# Mutating a nanobody against archaeal V-type ATP synthase subunit F

The target is subunit F of an archaeal V-type ATP synthase, or possibly one domain of it: MDDVEMEVAIATTEEMAKGFLLAGFRRVWYPPGEDYTQSLREWFERQVKDEVGIIFIASRLYEKVKDMAERLERERRAYPVVVTIPEGEGEEDPIRRIIKRAIGIEIREGSI

The starting binder is a 112-residue nanobody: EVQLVESGGGLVQAGGSLRLSCVASGITISRYAMAWYRQPPGNERDWVATIIGDDTAYADSVKGRFTVSRDNAKNTLYLQMNSLEPEDTATYYCWDNYNQIWGQGTLVTVSS

Co-folded model of the target and the binder:
Amino acid sequence: MDDVEMEVAIATTEEMAKGFLLAGFRRVWYPPGEDYTQSLREWFERQVKDEVGIIFIASRLYEKVKDMAERLERERRAYPVVVTIPEGEGEEDPIRRIIKRAIGIEIREGSI
Amino acid sequence: EVQLVESGGGLVQAGGSLRLSCVASGITISRYAMAWYRQPPGNERDWVATIIGDDTAYADSVKGRFTVSRDNAKNTLYLQMNSLEPEDTATYYCWDNYNQIWGQGTLVTVSS
Repeated sequence: MDDVEMEVAIATTEEMAKGFLLAGFRRVWYPPGEDYTQSLREWFERQVKDEVGIIFIASRLYEKVKDMAERLERERRAYPVVVTIPEGEGEEDPIRRIIKRAIGIEIREGSI
Repeated sequence: EVQLVESGGGLVQAGGSLRLSCVASGITISRYAMAWYRQPPGNERDWVATIIGDDTAYADSVKGRFTVSRDNAKNTLYLQMNSLEPEDTATYYCWDNYNQIWGQGTLVTVSS
């Protein structure tokens, strides 16, 4: 599968991640437990190797892969584009809005 | 090492049924999101169904006709396909979200 222009990857909370998985997204990561840094970094590296178009990542998680994301910028890679998502109190559905604006696709629960 | 092996594909007449199996080794499938995808000849790989715990979701094109399930004792994911149509002709792939891996696929051909 080499359709990188159509693909997004998402790293976020378990609750939000389940929604994306049940909508048919396959590149979705959430913490498997408390000590998740290595799992997240391995997942991130795989998305880079697969040349996905865009990686959405929750701000708290981004801190664990910041060095890797900054390396992509220094290497002048066209893809993936890394976009951080705020996790602040009062956020209602920020991942859906950001994805829609960045790729022009409306994402809805229960559809693909 | 994690491996996914699909089986159960074949030639079937329209209106018929098939049951696909995906045997996993190296992981415990009950702990992770698992999915079926299909790739029609000459086309991109399309989402079919996802199972997470007891929750399932389906693409609109197969809803009501296909059922995803798993047998945790056999570490096996299933796709029961009923009322098959020629448009269901594709190579069907098992997907493991945690390890980000595909099986090798099993071909389903639906003749009219």

Residues are numbered sequentially along each chain, without an antibody numbering scheme. All complexes here are modelled, and all binding outcomes are predictions drawn from them rather than measurements.

The site on the target comprises a helical stretch (Lys18, Leu21, Leu22, Ala23), a loop running from Gly24 to Pro32, and a second helical patch (Trp43, Arg46, Gln47, Asp50). The nanobody's CDR2 lies against the leucines, while its CDR3 meets the loop and the second patch. Each design is made from, and compared with, the current lead, which is initially the starting binder.

## Thr56 to Met

Thr56, in the binder's CDR2, only grazes the target's Leu22. Is Met here a gain or a loss for predicted binding?

Seemingly neither, and the lead stays. Met also just grazes Leu22, so its extra hydrophobic length appears to go unused.

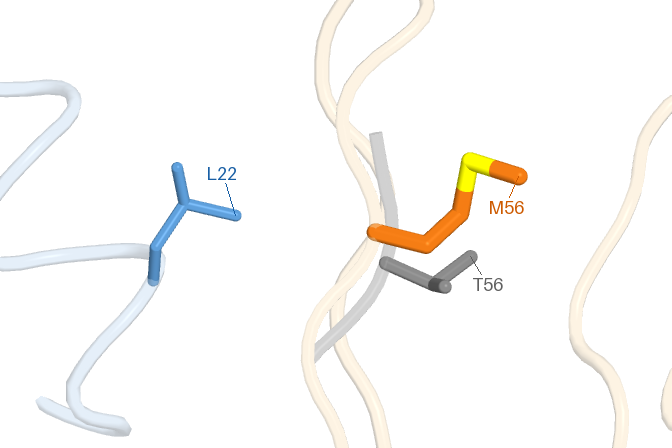
Thr56 to Met beside the target's Leu22, with the old side chain gray, the new one orange and target residues blue. Here and below, any dashes link polar atoms that lie close in one sampled model; a bond that most other predictions lack is treated as absent in the text.

## Ala33 to Val and Asp55 to Ile

The binder's Ala33, in CDR1, rests on the target's Leu21, and its Asp55, in CDR2, on Leu22. Do these mutations tighten or loosen the modelled complex?

They loosen it greatly and are dropped. The nanobody has no reliable placement, so new contacts cannot be read. Both replacements branch close to the backbone and may crowd the leucines, but either could be responsible.

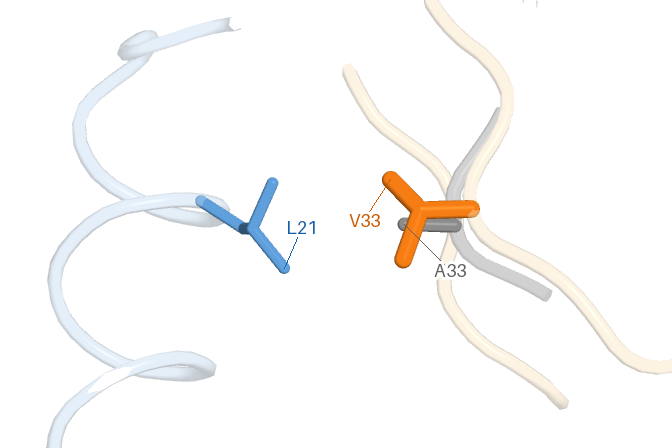
Ala33 to Val, with the target's Leu21.

## Trp95 to Phe and Gln100 to Ile

In the binder's CDR3, Trp95 lies against the target's Arg26. Gln100 hydrogen-bonds to that arginine's backbone and touches the target's Trp43 and Arg46. Would this design be predicted to bind less well than the current lead?

Yes, weaker binding is predicted, and the lead stands. Phe95 still meets Arg26. Ile100 touches Arg46 and hydrogen-bonds to it through its own backbone, but gives up Arg26 and Trp43. The binder's Trp47 also leaves the target's Ala23, and its Asn97 loses a bond to the target's Val28 backbone. These scattered losses may explain the result.

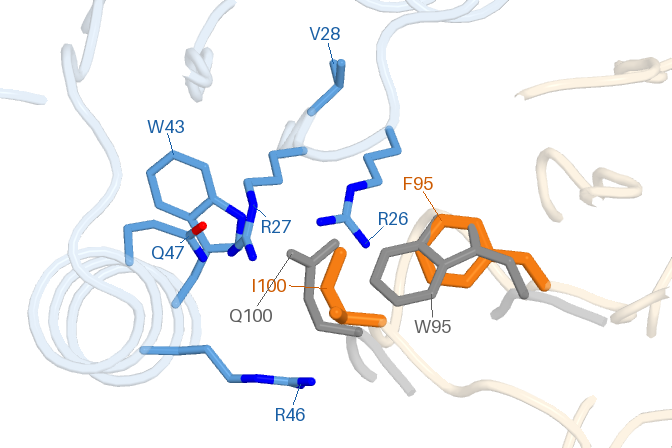
Trp95 to Phe and Gln100 to Ile, with the target's Arg26, Trp43 and Arg46.

## Gln100 to Arg

The binder's Gln100 sits among the target's Arg26, Trp43 and Arg46. Would Arg be a predicted gain or loss?

A large loss, so Gln stays. The model cannot settle on a bound arrangement, plausibly because the added positive charge is repelled by the target's arginines.

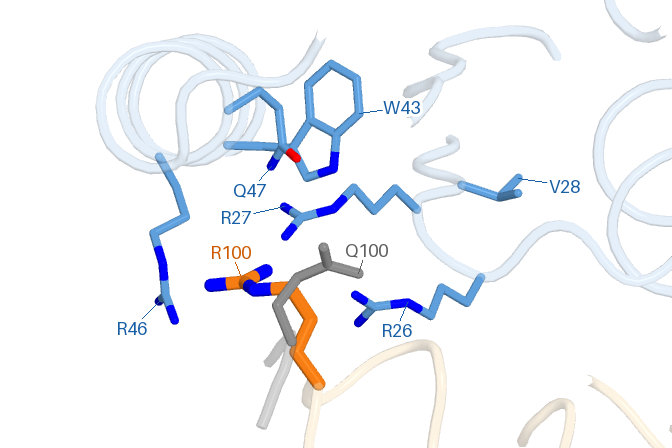
Gln100 to Arg, with the target's Arg26, Arg27, Trp43 and Arg46.

## Thr50 to Ser and Ala57 to Asn

In the binder's CDR2, Thr50 brushes the target's Leu21 and Leu22, while Ala57 rests on Leu22. In your view, does this pair help or hurt predicted binding?

It seems to hurt, and neither mutation is kept. The nanobody's position becomes uncertain. Ser removes a methyl group and Asn puts a larger, polar group beside a leucine, but their effects cannot be separated here.

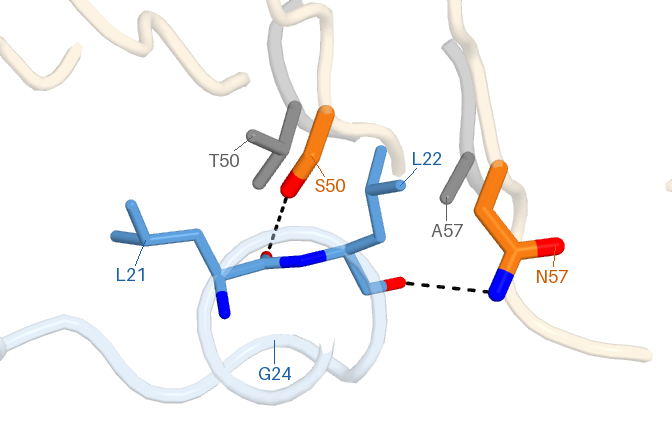
Thr50 to Ser and Ala57 to Asn, with the target's Leu21, Leu22 and Gly24.

## Ile52 to Val and Gln100 to Glu

The binder's Ile52, in CDR2, contacts the target's Lys18, Leu21 and Leu22. Its Gln100 bonds to the target's Arg26 backbone and touches Trp43 and Arg46. In the model, does the complex tighten or loosen?

It tightens, and this design becomes the current lead. The nanobody shifts on the target, with Val52 keeping the same partners. Glu100 forms a salt bridge with Arg46 and a hydrogen bond to the target's Gln47, while the binder's Asn97 takes up bonding to the Arg26 backbone. Complementary charge is a likely contributor, though Val52 may share the credit.

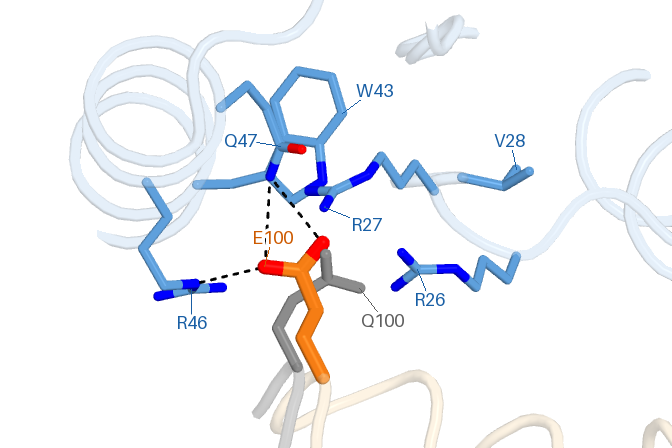
Gln100 to Glu, with the target's Arg26, Trp43, Arg46 and Gln47.

## Glu100 to Asp

The binder's Glu100 reaches the target's Arg46 and Gln47. Would Asp, with the same charge, be expected to bind less well?

Yes, weaker binding is predicted, and Glu stays. One carbon shorter, Asp pairs with the target's Arg26 instead. The binder's Asp55 leaves the target's Leu22, and new contacts from its Thr50, Trp95 and Tyr98 do not compensate. Reaching the helix around Arg46 appears to matter more than simply carrying a negative charge.

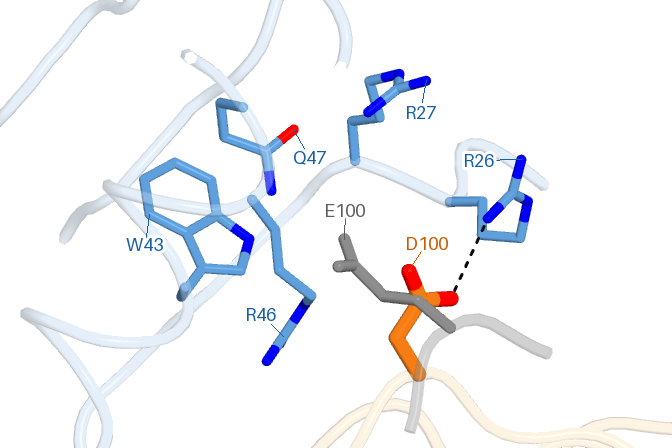
Glu100 to Asp, with the target's Arg26, Arg46 and Gln47.

## Asp55 to Glu and Ala57 to Gly

The binder's Asp55 and Ala57 both lie against the target's Leu22. Would lengthening one and trimming the other be a gain or a loss in the model?

A gain, and both mutations enter the current lead. Glu55 keeps the Leu22 contact, while Gly57 hardly meets it. The contacts alone do not explain the gain. Glycine may let CDR2 settle more comfortably, or Glu may bring its charge nearer the target's Lys18.

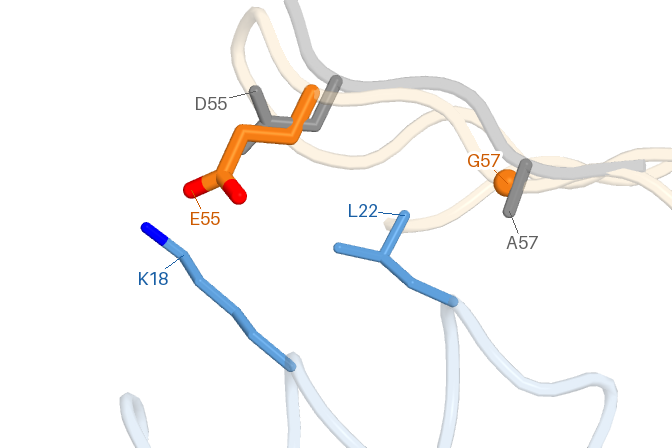
Asp55 to Glu and Ala57 to Gly, with the target's Lys18 and Leu22.

## Glu55 to Trp and Glu100 to Gln

The binder's Glu55 touches the target's Leu22, and its Glu100 holds the target's Arg46 and Gln47. Do you see a predicted gain or loss?

Seemingly a large loss, so both glutamates stay. Trp55 finds no partner beyond Leu22. Gln100 still touches Arg46, but without the salt bridge or the bond to Gln47. Those missing interactions probably matter, although the bulk or lost charge at 55 could too.

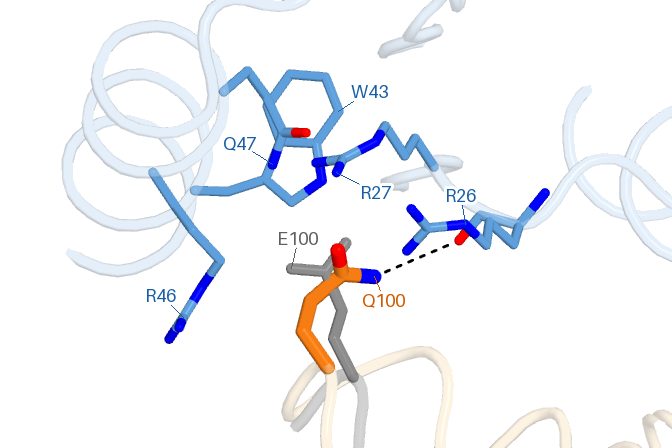
Glu100 to Gln, with the target's Arg26, Arg46 and Gln47.

## Thr56 to Lys

The binder's Thr56 remains at the fringe of the target's Leu22. Does Lys tighten or loosen the modelled complex?

Neither to any clear degree, and Thr stays. Lys makes the same marginal contact that Met did, suggesting that this side chain points mostly away from the target.

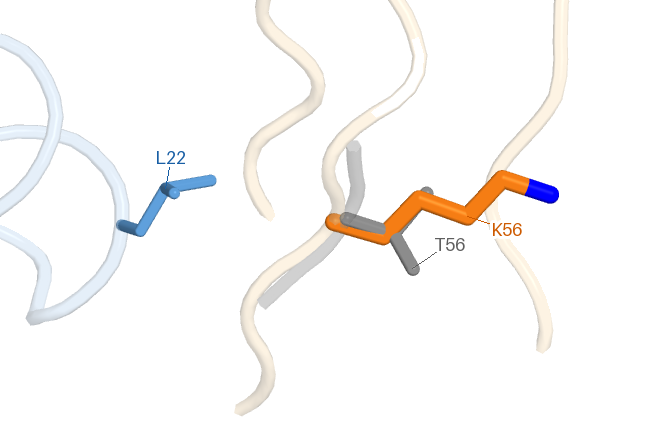
Thr56 to Lys, with the target's Leu22.

## Thr50 to Asp and Gly57 to Lys

The binder's Thr50 now touches the target's Leu21 and hydrogen-bonds to its backbone, while Gly57 skims Leu22. Would one anticipate a drop in predicted binding with these charged replacements?

Yes, far weaker binding is predicted, and the lead is unchanged. No dependable arrangement emerges. Asp may bury a charge against leucine and Lys may lack room, and either could suffice.

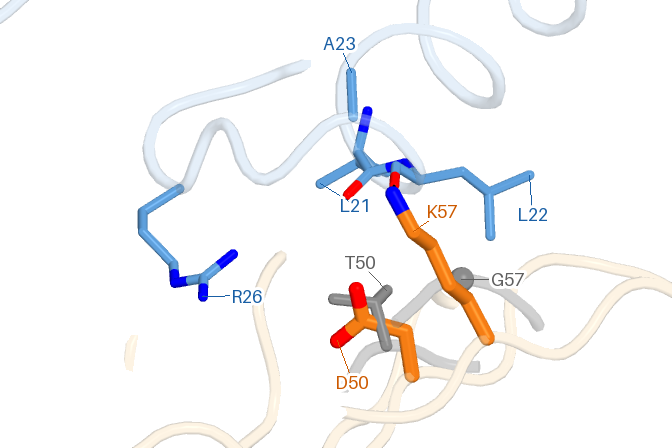
Thr50 to Asp and Gly57 to Lys, with the target's Leu21, Leu22 and Ala23.

## Glu100 to Trp

The binder's Glu100 has a salt bridge to the target's Arg46 and a hydrogen bond to Gln47. Would a large, neutral ring be a predicted gain or loss?

A gain, and Trp100 joins the current lead. It lies against the target's Arg27, Trp43, Arg46 and Gln47. The binder's Tyr32 also gains contact with the target's Tyr30 and Pro32, including a bond to the Tyr30 backbone, although the binder's Asn97 leaves the target's Leu21. Aromatic rings pair well with arginines and other rings, and this broad contact appears to outweigh the salt bridge.

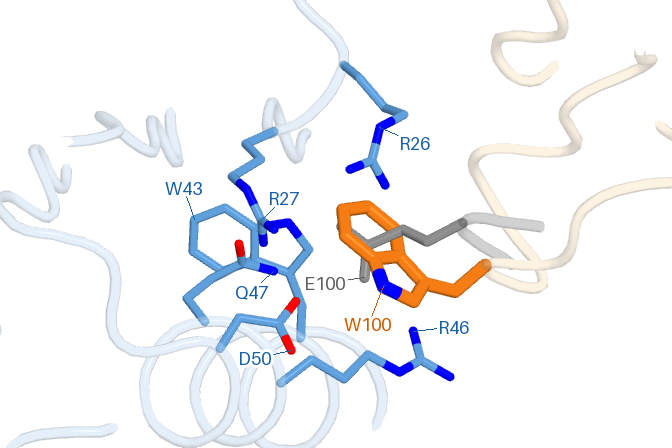
Glu100 to Trp, with the target's Arg27, Trp43, Arg46 and Gln47.

## Tyr98 to Trp and Trp100 to Asn

In the binder's CDR3, Tyr98 rests on the target's Pro32, and Trp100 spans the target's Arg27, Trp43, Arg46 and Gln47. Would you call this design a gain or a loss in the model?

Apparently a heavy loss, and it is set aside. Trp98 adds the target's Trp29 and Ser39, but Asn100 only brushes Arg26 and Arg46. The binder's Tyr32 and Ala33 lose their hold on the target's Tyr30. Asn, like Asp, is probably too short at 100, though Trp98 might also disturb CDR1.

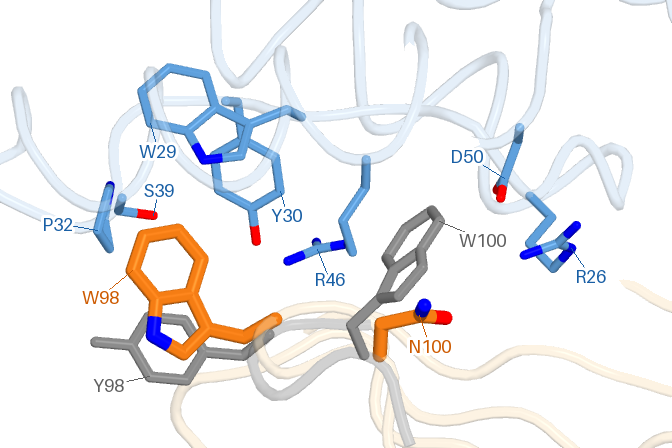
Tyr98 to Trp and Trp100 to Asn, with the target's Arg26, Trp29, Pro32, Ser39 and Arg46.

## Thr50 to Ser and Tyr58 to Met

The binder's Thr50 bonds to the target's Leu21 backbone and touches both leucines, while its Tyr58 only grazes Leu22. Does the computed complex tighten or loosen?

It is about unchanged, so the lead remains. Ser50 keeps the hydrogen bond and the Leu22 contact, and Met58 stays peripheral. A small hydroxyl side chain seems sufficient at 50. This hints that Asn57 caused the earlier loss alongside Ser50, although that design had a different background.

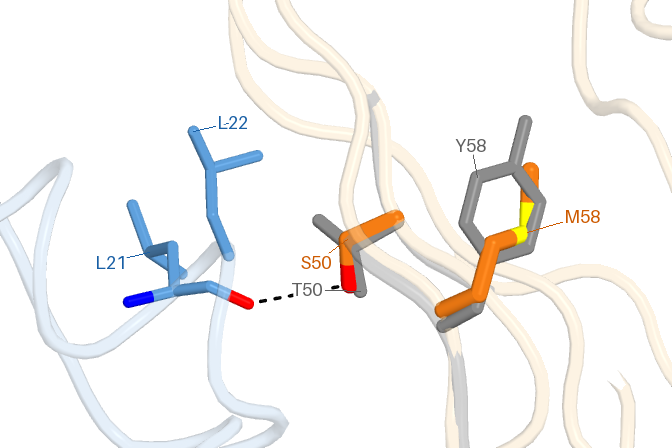
Thr50 to Ser and Tyr58 to Met, with the target's Leu21 and Leu22.

## Ala33 to Arg and Tyr98 to Ala

The binder's Ala33 touches the target's Leu21 and bonds through its backbone to Tyr30. Its Tyr98 covers the target's Pro32. Is this design expected to bind less well than the current lead?

Yes, binding is predicted to weaken, and both mutations are dropped. Arg33 touches Leu21 and Tyr30 but lacks the backbone bond, and Ala98 has no lasting contact. The binder's Tyr32 lets go of Tyr30 and Pro32, while its Asn97 gains a bond to the target's Arg26 backbone. A poorer grip on this end of the loop is the likely cost, from either mutation or both.

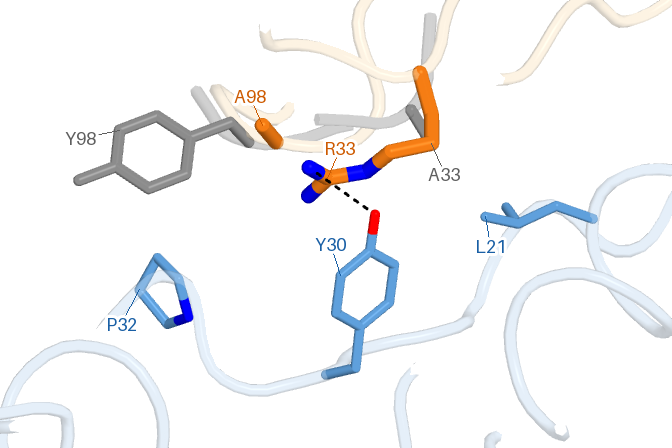
Ala33 to Arg and Tyr98 to Ala, with the target's Leu21, Tyr30 and Pro32.

## Val52 to Tyr and Tyr58 to Ser

The binder's Val52 nestles among the target's Lys18, Leu21 and Leu22, while its Tyr58 skirts Leu22. Would this pair be a predicted gain or loss?

A large loss, so the lead holds. Tyr52 hydrogen-bonds to the target's Glu14 and touches Lys18 and Tyr30, but abandons both leucines. The binder's Ala33 loses its bond to Tyr30, and its Trp100 trades the target's Gln47 for Arg26. Ser58 remains marginal, so an oversized ring at 52 is the likelier, though unproven, cause.

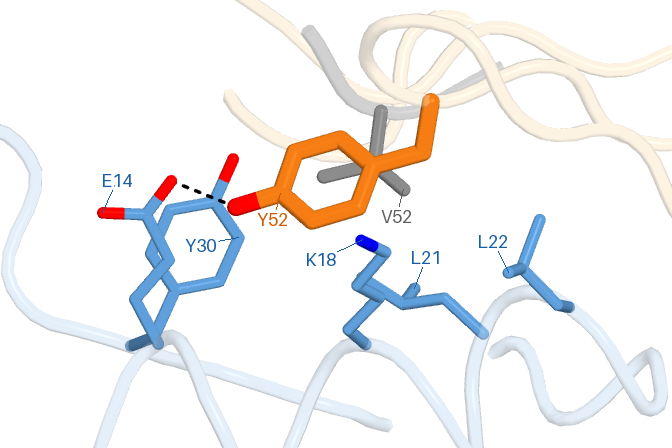
Val52 to Tyr, with the target's Glu14, Lys18, Leu21, Leu22 and Tyr30.

## Gly57 to Met

The binder's Gly57 makes only faint contact with the target's Leu22. Do you judge a hydrophobic Met a gain or a loss for predicted binding?

Seemingly a severe loss, and Gly stays. The model finds no convincing placement, as in the designs with Asn or Lys here. Since Met comes alone, it suggests that this position has little room or needs glycine's backbone freedom.

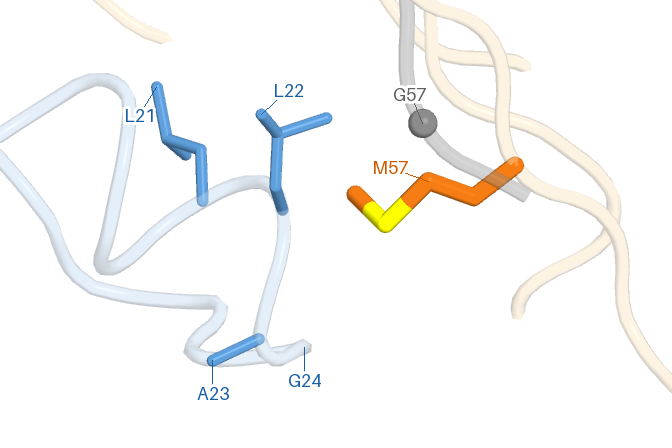
Gly57 to Met, with the target's Leu21, Leu22, Ala23 and Gly24.

## The final design and the target's preferences

The best design overall is the current lead: EVQLVESGGGLVQAGGSLRLSCVASGITISRYAMAWYRQPPGNERDWVATIVGDETGYADSVKGRFTVSRDNAKNTLYLQMNSLEPEDTATYYCWDNYNWIWGQGTLVTVSS

Relative to the start, it carries Ile52 to Val, Asp55 to Glu, Ala57 to Gly and Gln100 to Trp. It is predicted to bind far better, with a confidently modelled interface.

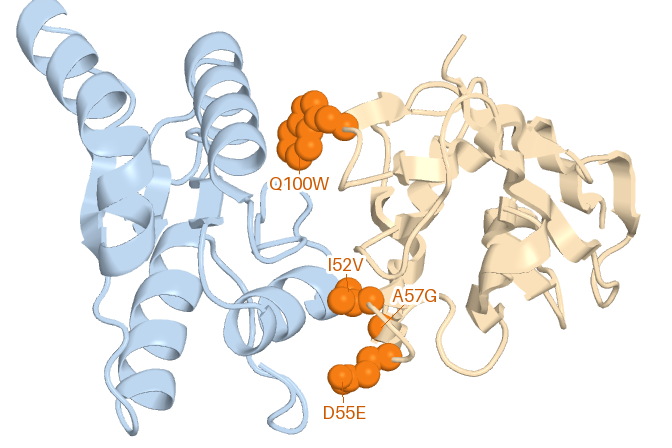
The whole final complex, with the target pale blue, the binder pale orange and side chains that differ from the start as orange spheres.

The predictions favor a long or broad side chain at binder position 100 that engages the target's Arg46 and Gln47. Trp does best, followed by Glu. Arg and the shorter Asp are disfavored, and designs with Ile or Asn also fare worse.

Against the target's Leu21 and Leu22, they favor compact binder residues: Ala33, Thr or Ser at 50, Val52 and Gly57. Bulk or charge at these positions is best avoided, though only Met57 is tested alone. Beside them, the binder's Glu55 forms a salt bridge with the target's Lys18 in the final model. Position 56 appears tolerant, and 58 accepts Met.

Along the target's loop, the favored designs keep the binder's aromatics: Tyr37, Trp95 and Trp102 against Arg26, and Tyr32 and Tyr98 against Pro32. They also preserve hydrogen bonds from the binder's Tyr32 and Ala33 to the target's Tyr30, and from its Asn97 to the target's Val28 backbone.